The binder covers a patch of ribosomal protein L30E from Oscillospiraceae where a helix near the N-terminus meets a stretch near the C-terminus, a surface of nonpolar residues bordered by charged ones. All structures and outcomes here are computed, and statements about binding express the predicted quality of the interface, with no experiment behind them.

Target sequence: MKDKTGLLTMCKKAGRLVTGMDMAKDACRNGTAFAVFTASDLSEKSLKEIRFHCGQGGVPLYASGMTMDEIGTALGKRSGIIAVTDKGFAAGLSKGLVPADTTEK

Starting binder, a 90-residue miniprotein: SIIDELFKKVFQIYRVLQRIENILEEKGASEEAEERVDEILDRLLELFNKVLELEEAGEGEESEEEMEEVMEELEELFKEARELYNEVAN

Modelled complex:
Amino acid sequence: MKDKTGLLTMCKKAGRLVTGMDMAKDACRNGTAFAVFTASDLSEKSLKEIRFHCGQGGVPLYASGMTMDEIGTALGKRSGIIAVTDKGFAAGLSKGLVPADTTEK
Amino acid sequence: SIIDELFKKVFQIYRVLQRIENILEEKGASEEAEERVDEILDRLLELFNKVLELEEAGEGEESEEEMEEVMEELEELFKEARELYNEVAN
Repeated sequence: MKDKTGLLTMCKKAGRLVTGMDMAKDACRNGTAFAVFTASDLSEKSLKEIRFHCGQGGVPLYASGMTMDEIGTALGKRSGIIAVTDKGFAAGLSKGLVPADTTEK
Repeated sequence: SIIDELFKKVFQIYRVLQRIENILEEKGASEEAEERVDEILDRLLELFNKVLELEEAGEGEESEEEMEEVMEELEELFKEARELYNEVAN
């Protein structure tokens, strides 16, 4: 996803992503999330928590390959979790990425 | 505002690219068509960055001329995207 920071910025400008654990969990729960992306330096505890909610909501989960600081540079706010709420942006941002296994707890 | 119209056009072009990608996924990918999509996307992202710079700089006489030039480039790119869509849809 690092080579797609331009597309990520477009997604934010379009209002088609939310950031943070609480917002991402809500997006998974209410069916508005089409993909979730995590920072490479997200804590194991936080990763386990969001993985559970993605599995419950049927939402694909991806390691972004970006640190929270790199995401912060792209989005203007340091973030460890991004939920994309548009099917097209989710497809573009996840192109070439392999989703994490959300069936293991 | 003119800035809003520029962003709207950027998003319209991206949605056309999304439709092209869906068709290519359904019909089986053409490496040539995917390369053309990537080229249009690269140019779109360049123009998007110009719109961001114009938004940040604020409105002025020189900004208005540059906004018109970017709109013209977006219109040409929109035409290219629609032509590619028609080629892959047929």

At the outset, the binder's first helix lies against target L7, M10, K13, A14, G88 and F89, and its second against target G6, T9, M10 and K13. Salt bridges reach target K13, D86 and K95. Each round changes the best binder so far, called the template, and is compared with it.

Round 1 tests F7→W/Y14→E, which is predicted to weaken binding greatly. In the template, binder F7 rests on target K13, while binder Y14 lies against target L7, M10, G88 and F89 and hydrogen-bonds to the G88 backbone. The variant cannot be placed reliably. A carboxylate in that nonpolar site is a plausible cause, although the bulkier tryptophan may contribute.

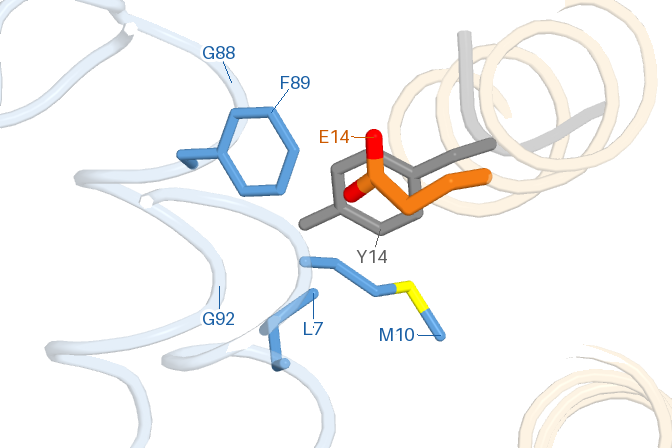
Y14→E beside target L7, M10, G88 and F89, with the old side chain in gray, the new one in orange and target residues in blue. Here and below, any dashes link polar atoms that lie close in one sampled model; the description keeps to bonds found in a majority of the models.

In round 2, E55→K is predicted to weaken binding. The binder's glutamate forms a salt bridge with target K13, and its replacement puts a positive charge near that same lysine. Attraction probably gives way to repulsion, and the starting design remains the template.

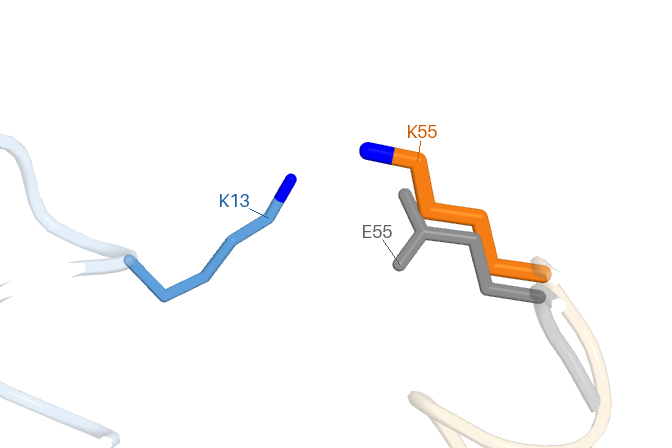
E55→K beside target K13.

Round 3 introduces Y14→F/Q18→F, and predicted binding strengthens greatly. Binder F14 gives up the backbone hydrogen bond but still lies against target L7, M10, G88 and F89. Where binder Q18 meets only target G88, F18 spreads over K87, G88 and A91. The wider nonpolar coverage may explain the gain, but neither change is tested alone. Both enter the template.

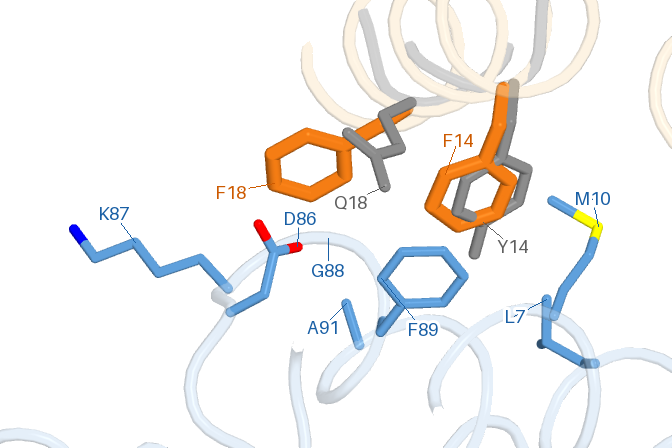
Y14→F/Q18→F with target L7, M10, K87, G88, F89 and A91.

With F48→W/L52→I, round 4 is predicted to weaken binding sharply. Binder F48 normally sits against target T9, M10 and K13, whereas binder L52 only grazes T9. No dependable bound arrangement emerges for the variant. The larger ring may fit poorly against the target helix, though this pair does not separate the two effects.

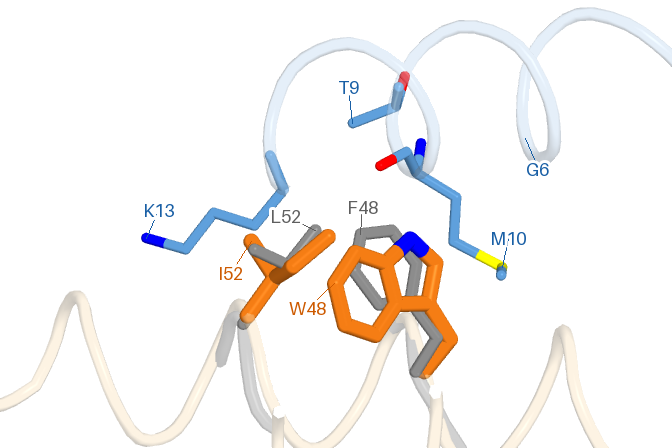
F48→W/L52→I superimposed on the template's pose, with target G6, T9, M10 and K13.

Round 5 makes the single change D38→V, for a large predicted weakening of binding. In the current template, binder D38 forms a salt bridge with target K95, and with valine there the binder's placement becomes uncertain. Valine removes a negative charge and is a β-branched residue of modest helix propensity, and either property could matter.

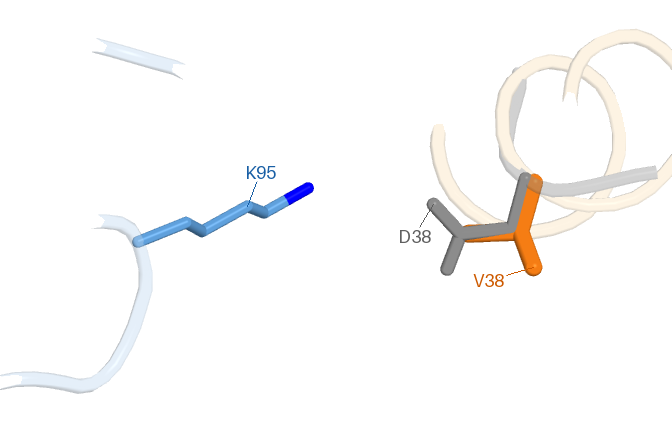
D38→V overlaid on the template's pose, near target K95.

F11→E/F14→N, in round 6, is predicted to weaken binding severely. Binder F11 covers target M10, K13 and A14, and binder F14 covers target L7, M10, G88 and F89. Exchanging both rings for polar groups presumably strips away much of the nonpolar packing around the methionine, and the model finds no convincing complex.

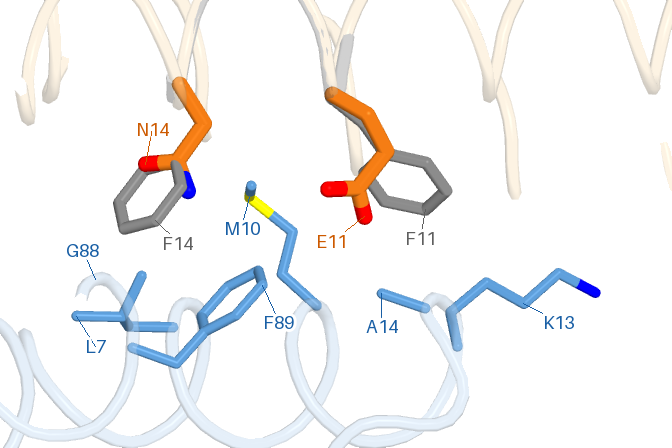
F11→E/F14→N laid onto the template's pose, with target L7, M10, K13, A14 and F89.

Round 7 applies F48→W alone, which is enough to weaken predicted binding greatly. The tryptophan retains the packing against target T9, M10 and K13 and adds hydrogen bonds to T9 and the backbone of target G6. Elsewhere, the salt bridge between binder D38 and target K95 disappears. The local contacts do not explain the result, though the larger ring may disturb how the rest of the binder sits.

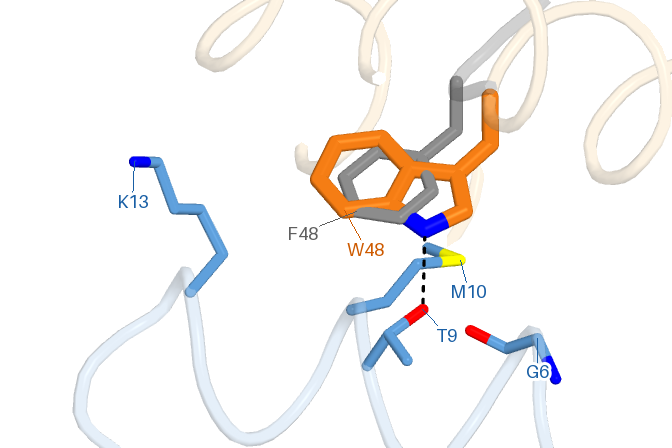
F48→W against target G6, T9, M10 and K13.

In round 8, L44→I/L52→I is predicted to weaken binding markedly. Binder L44 and L52 only brush target M10 and T9, respectively, yet the variant has no well-defined position on the target. Such light contacts explain little. One possibility is that β-branched isoleucines suit the second helix less well than leucines do.

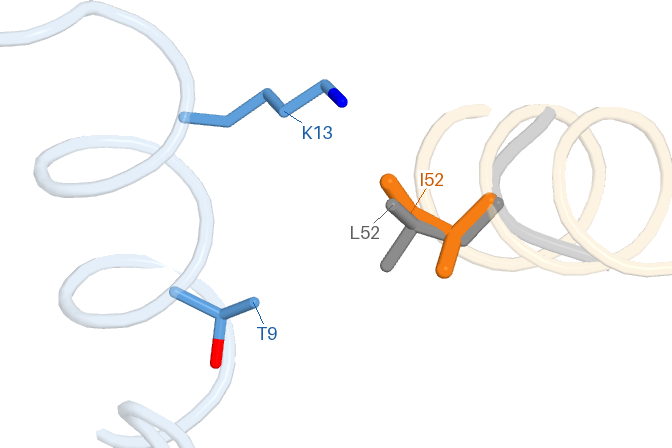
L52→I superimposed on the template's pose, near target T9 and K13.

Round 9 combines F18→H/L52→T, and modelled binding weakens greatly. In the template, binder F18 covers target K87, G88 and A91, while binder L52 skims target T9. The variant's contacts cannot be assigned with confidence. Both replacements are more polar, so reduced hydrophobic packing is a reasonable inference, without showing which position is responsible.

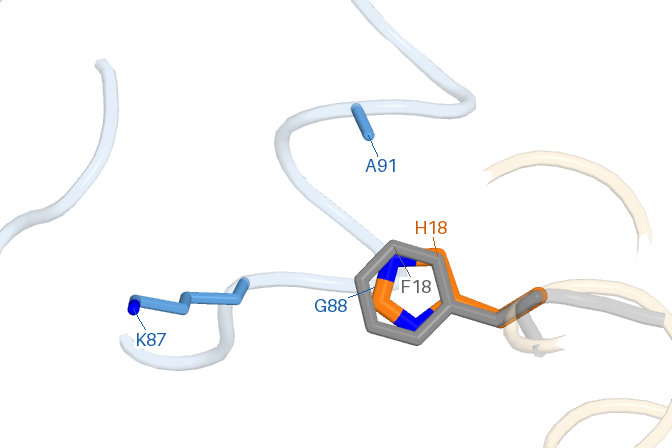
F18→H overlaid on the template's pose, with target K87, G88 and A91.

The change in round 10, F7→Y, is predicted to strengthen binding. Both rings lie against target K13, so the contacts show no clear reason for the gain. Tyrosine may suit this site because it keeps a flat face for the lysine's aliphatic chain while offering a hydroxyl to solvent. The template now carries Y7, F14 and F18.

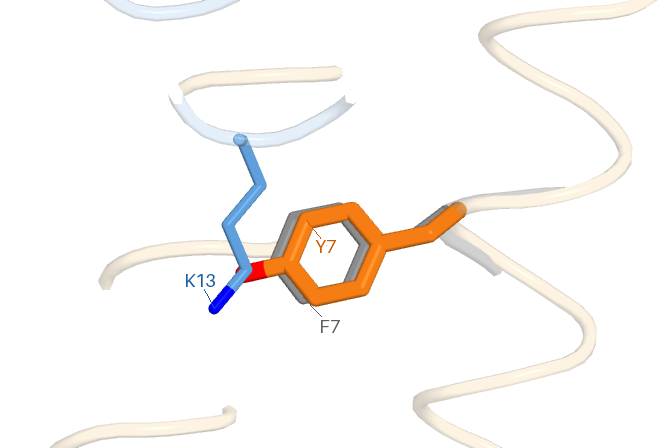
F7→Y beside target K13.

Round 11 tries Y7→D/F11→V, with a steep weakening of predicted binding. The binder loses one ring that rests on target K13 and another that spans target M10, K13 and A14, and it no longer docks reliably. Aspartate could in principle pair with the lysine, but these short side chains probably leave too much of the helix uncovered.

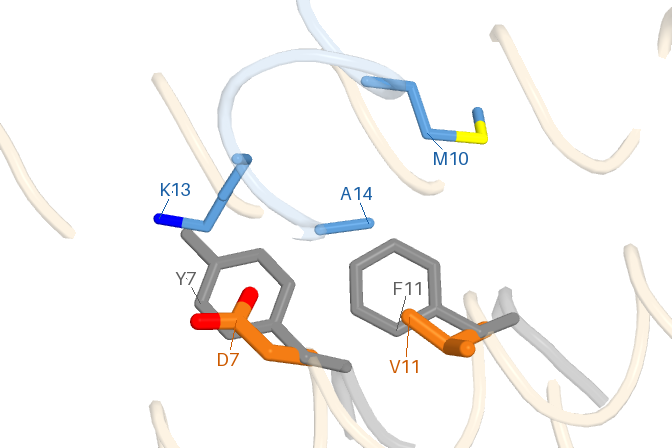
Y7→D/F11→V with target M10, K13 and A14.

For L45→K/F48→L in round 12, binding is predicted to weaken greatly. Binder L45 lies over target G6, next to binder F48 on target T9, M10 and K13, and the variant yields no trustworthy arrangement. Glycine exposes the target's backbone to close packing, which probably suits leucine better than a charged lysine. Loss of the ring at position 48 may matter as well.

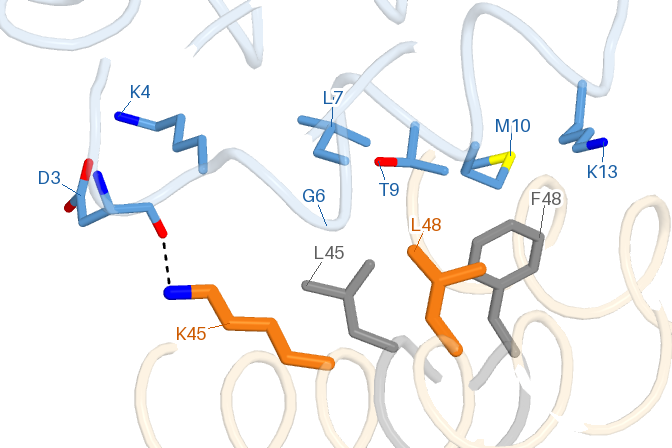
L45→K/F48→L with target G6, L7, T9, M10 and K13.

Round 13 brings F48→H/G60→S, predicted to weaken binding by a wide margin. The binder shifts on the target, and position 48 trades its packing against target T9, M10 and K13 for glancing contact with target G88 and G92. Binder position 60, in a loop, makes no consistent contact before or after. The polar histidine is thus the likelier cause, although an effect through the loop cannot be excluded.

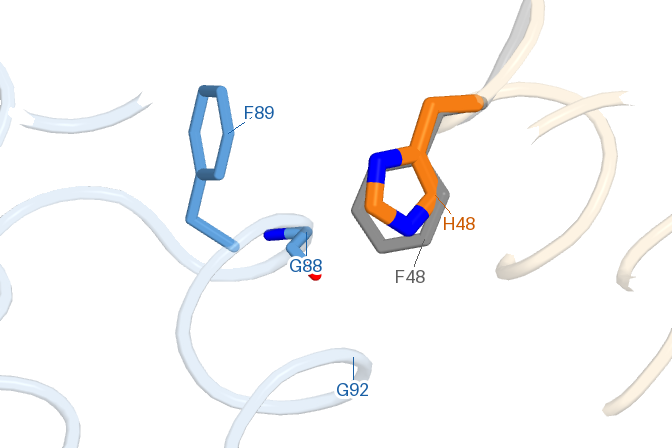
F48→H with the earlier binder laid onto the new pose, near target G88, F89 and G92.

Y7→S/V10→W follows in round 14 and greatly weakens predicted binding. Binder Y7 contacts target K13 and binder V10 contacts target M10, but the variant's binding position is unresolved. Serine may be too small to cover the lysine, and tryptophan may overfill a space that accommodates valine.

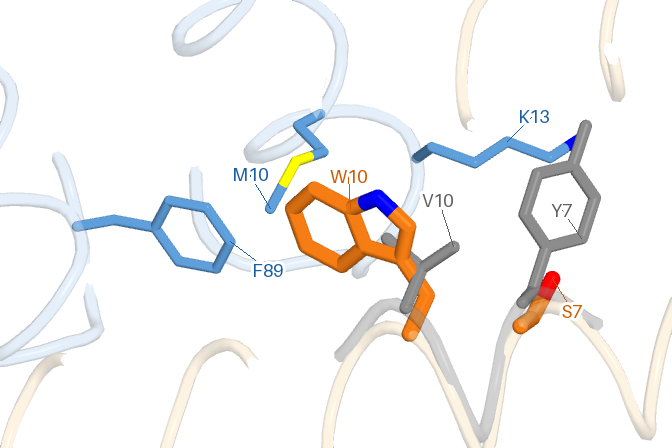
Y7→S/V10→W superimposed on the template's pose, with target M10, K13 and F89.

Round 15 tests F14→I/D38→E, which is predicted to strengthen binding. Binder I14 keeps target M10 and F89 but lets go of target L7 and G88. Binder D38 by now only grazes target K95, and E38 has no persistent target contact. Meanwhile, binder F18 exchanges target K87 and A91 for F89, binder L44 settles against target M10, and binder R15 regains its salt bridge with target D86.

The smaller side chain at position 14 may let its neighbours seat better, although the two changes are not separated. Since E38 is tolerated without a bridge to target K95, loss of that bridge may not fully account for the D38→V result. Both changes are carried forward.

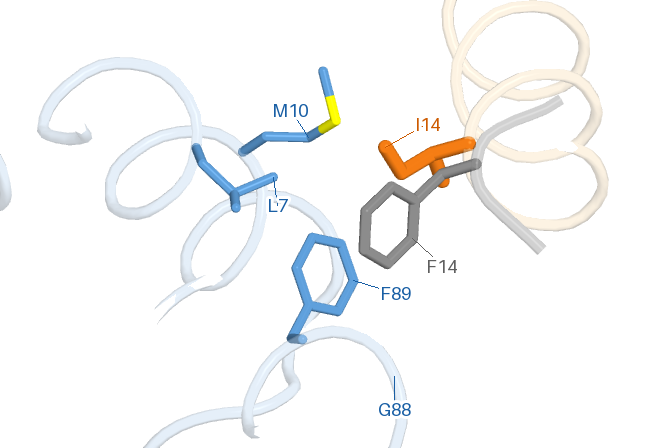
F14→I with target L7, M10, G88 and F89.

In round 16, L45→N/F48→M is predicted to weaken binding sharply. The template's L45 covers target G6 and its F48 covers target T9, M10 and K13, whereas the variant cannot be positioned with any certainty. Asparagine is polar and a poor helix former, and methionine lacks a rigid, flat face, so either could loosen the second helix's fit.

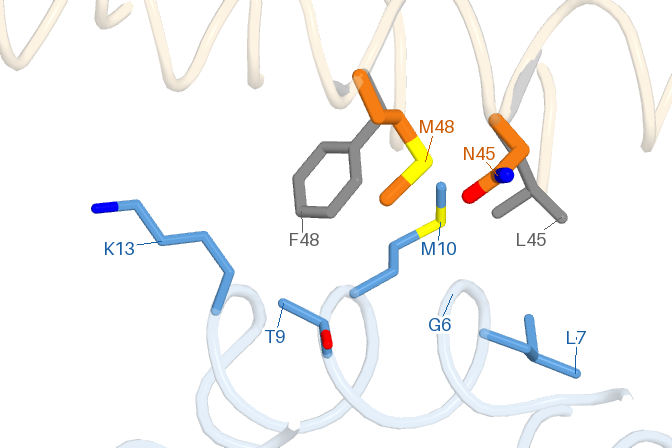
L45→N/F48→M overlaid on the template's pose, with target G6, T9, M10 and K13.

Round 17 pairs Y7→D/E34→W, and predicted binding weakens greatly. Binder D7 still lies against target K13 and gains a salt bridge to it. However, binder W34 only brushes target K95, where E34 forms a salt bridge, and binder E21 loses its bridge to K95 too. The new ion pair apparently cannot offset the missing ring, the lost bridges or both.

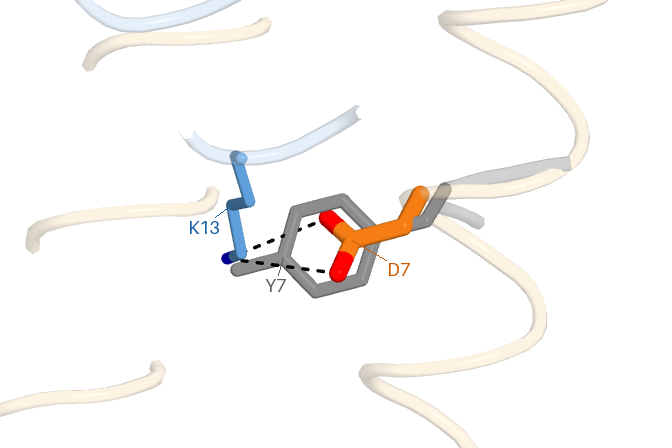
Y7→D beside target K13.

The best design overall is the template from round 15. It carries F7→Y/Y14→I/Q18→F/D38→E relative to the start, changes that together are predicted to strengthen binding greatly, and its interface is modelled with confidence.

Final binder: SIIDELYKKVFQIIRVLFRIENILEEKGASEEAEERVEEILDRLLELFNKVLELEEAGEGEESEEEMEEVMEELEELFKEARELYNEVAN

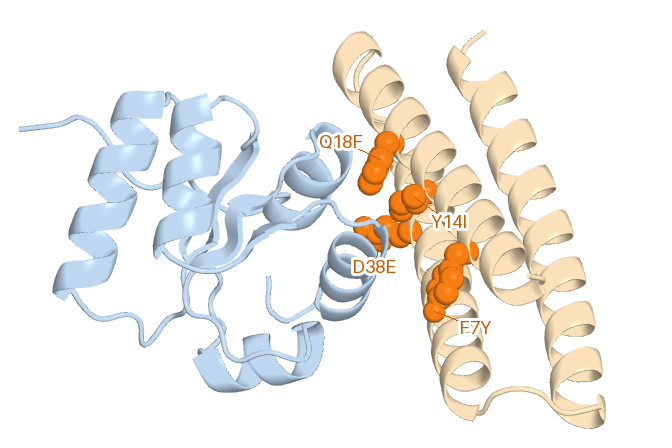
The final complex, with the target in pale blue, the binder in pale orange and the side chains that differ from the start as orange spheres.

The predictions favor a binder that surrounds target M10 with nonpolar side chains, here V10, F11, I14, L44 and F48, with binder L45 over target G6. Binder position 14 is best kept hydrophobic, but needs neither a ring nor a hydrogen bond, and isoleucine there works alongside binder F18 on target G88 and F89. Target K13 is best served by rings at binder positions 7, 11 and 48 and a glutamate at 55. Single changes favor tyrosine over phenylalanine at 7, and phenylalanine over tryptophan at 48. At the rim, the favored design matches charges, with binder E21 and E34 on target K95 and binder R15 on target D86, and it keeps an acidic residue at 38.

The clearest things to avoid in the binder are lysine at 55, valine at 38 and tryptophan at 48, despite the hydrogen bonds that tryptophan adds. On the less direct evidence of paired changes, the predictions also disfavor polar replacements at 11, 14, 18 and 45, small residues at 7 and 11, tryptophan at 7, 10 or 34, other substitutes for F48, and β-branched residues at 44 and 52.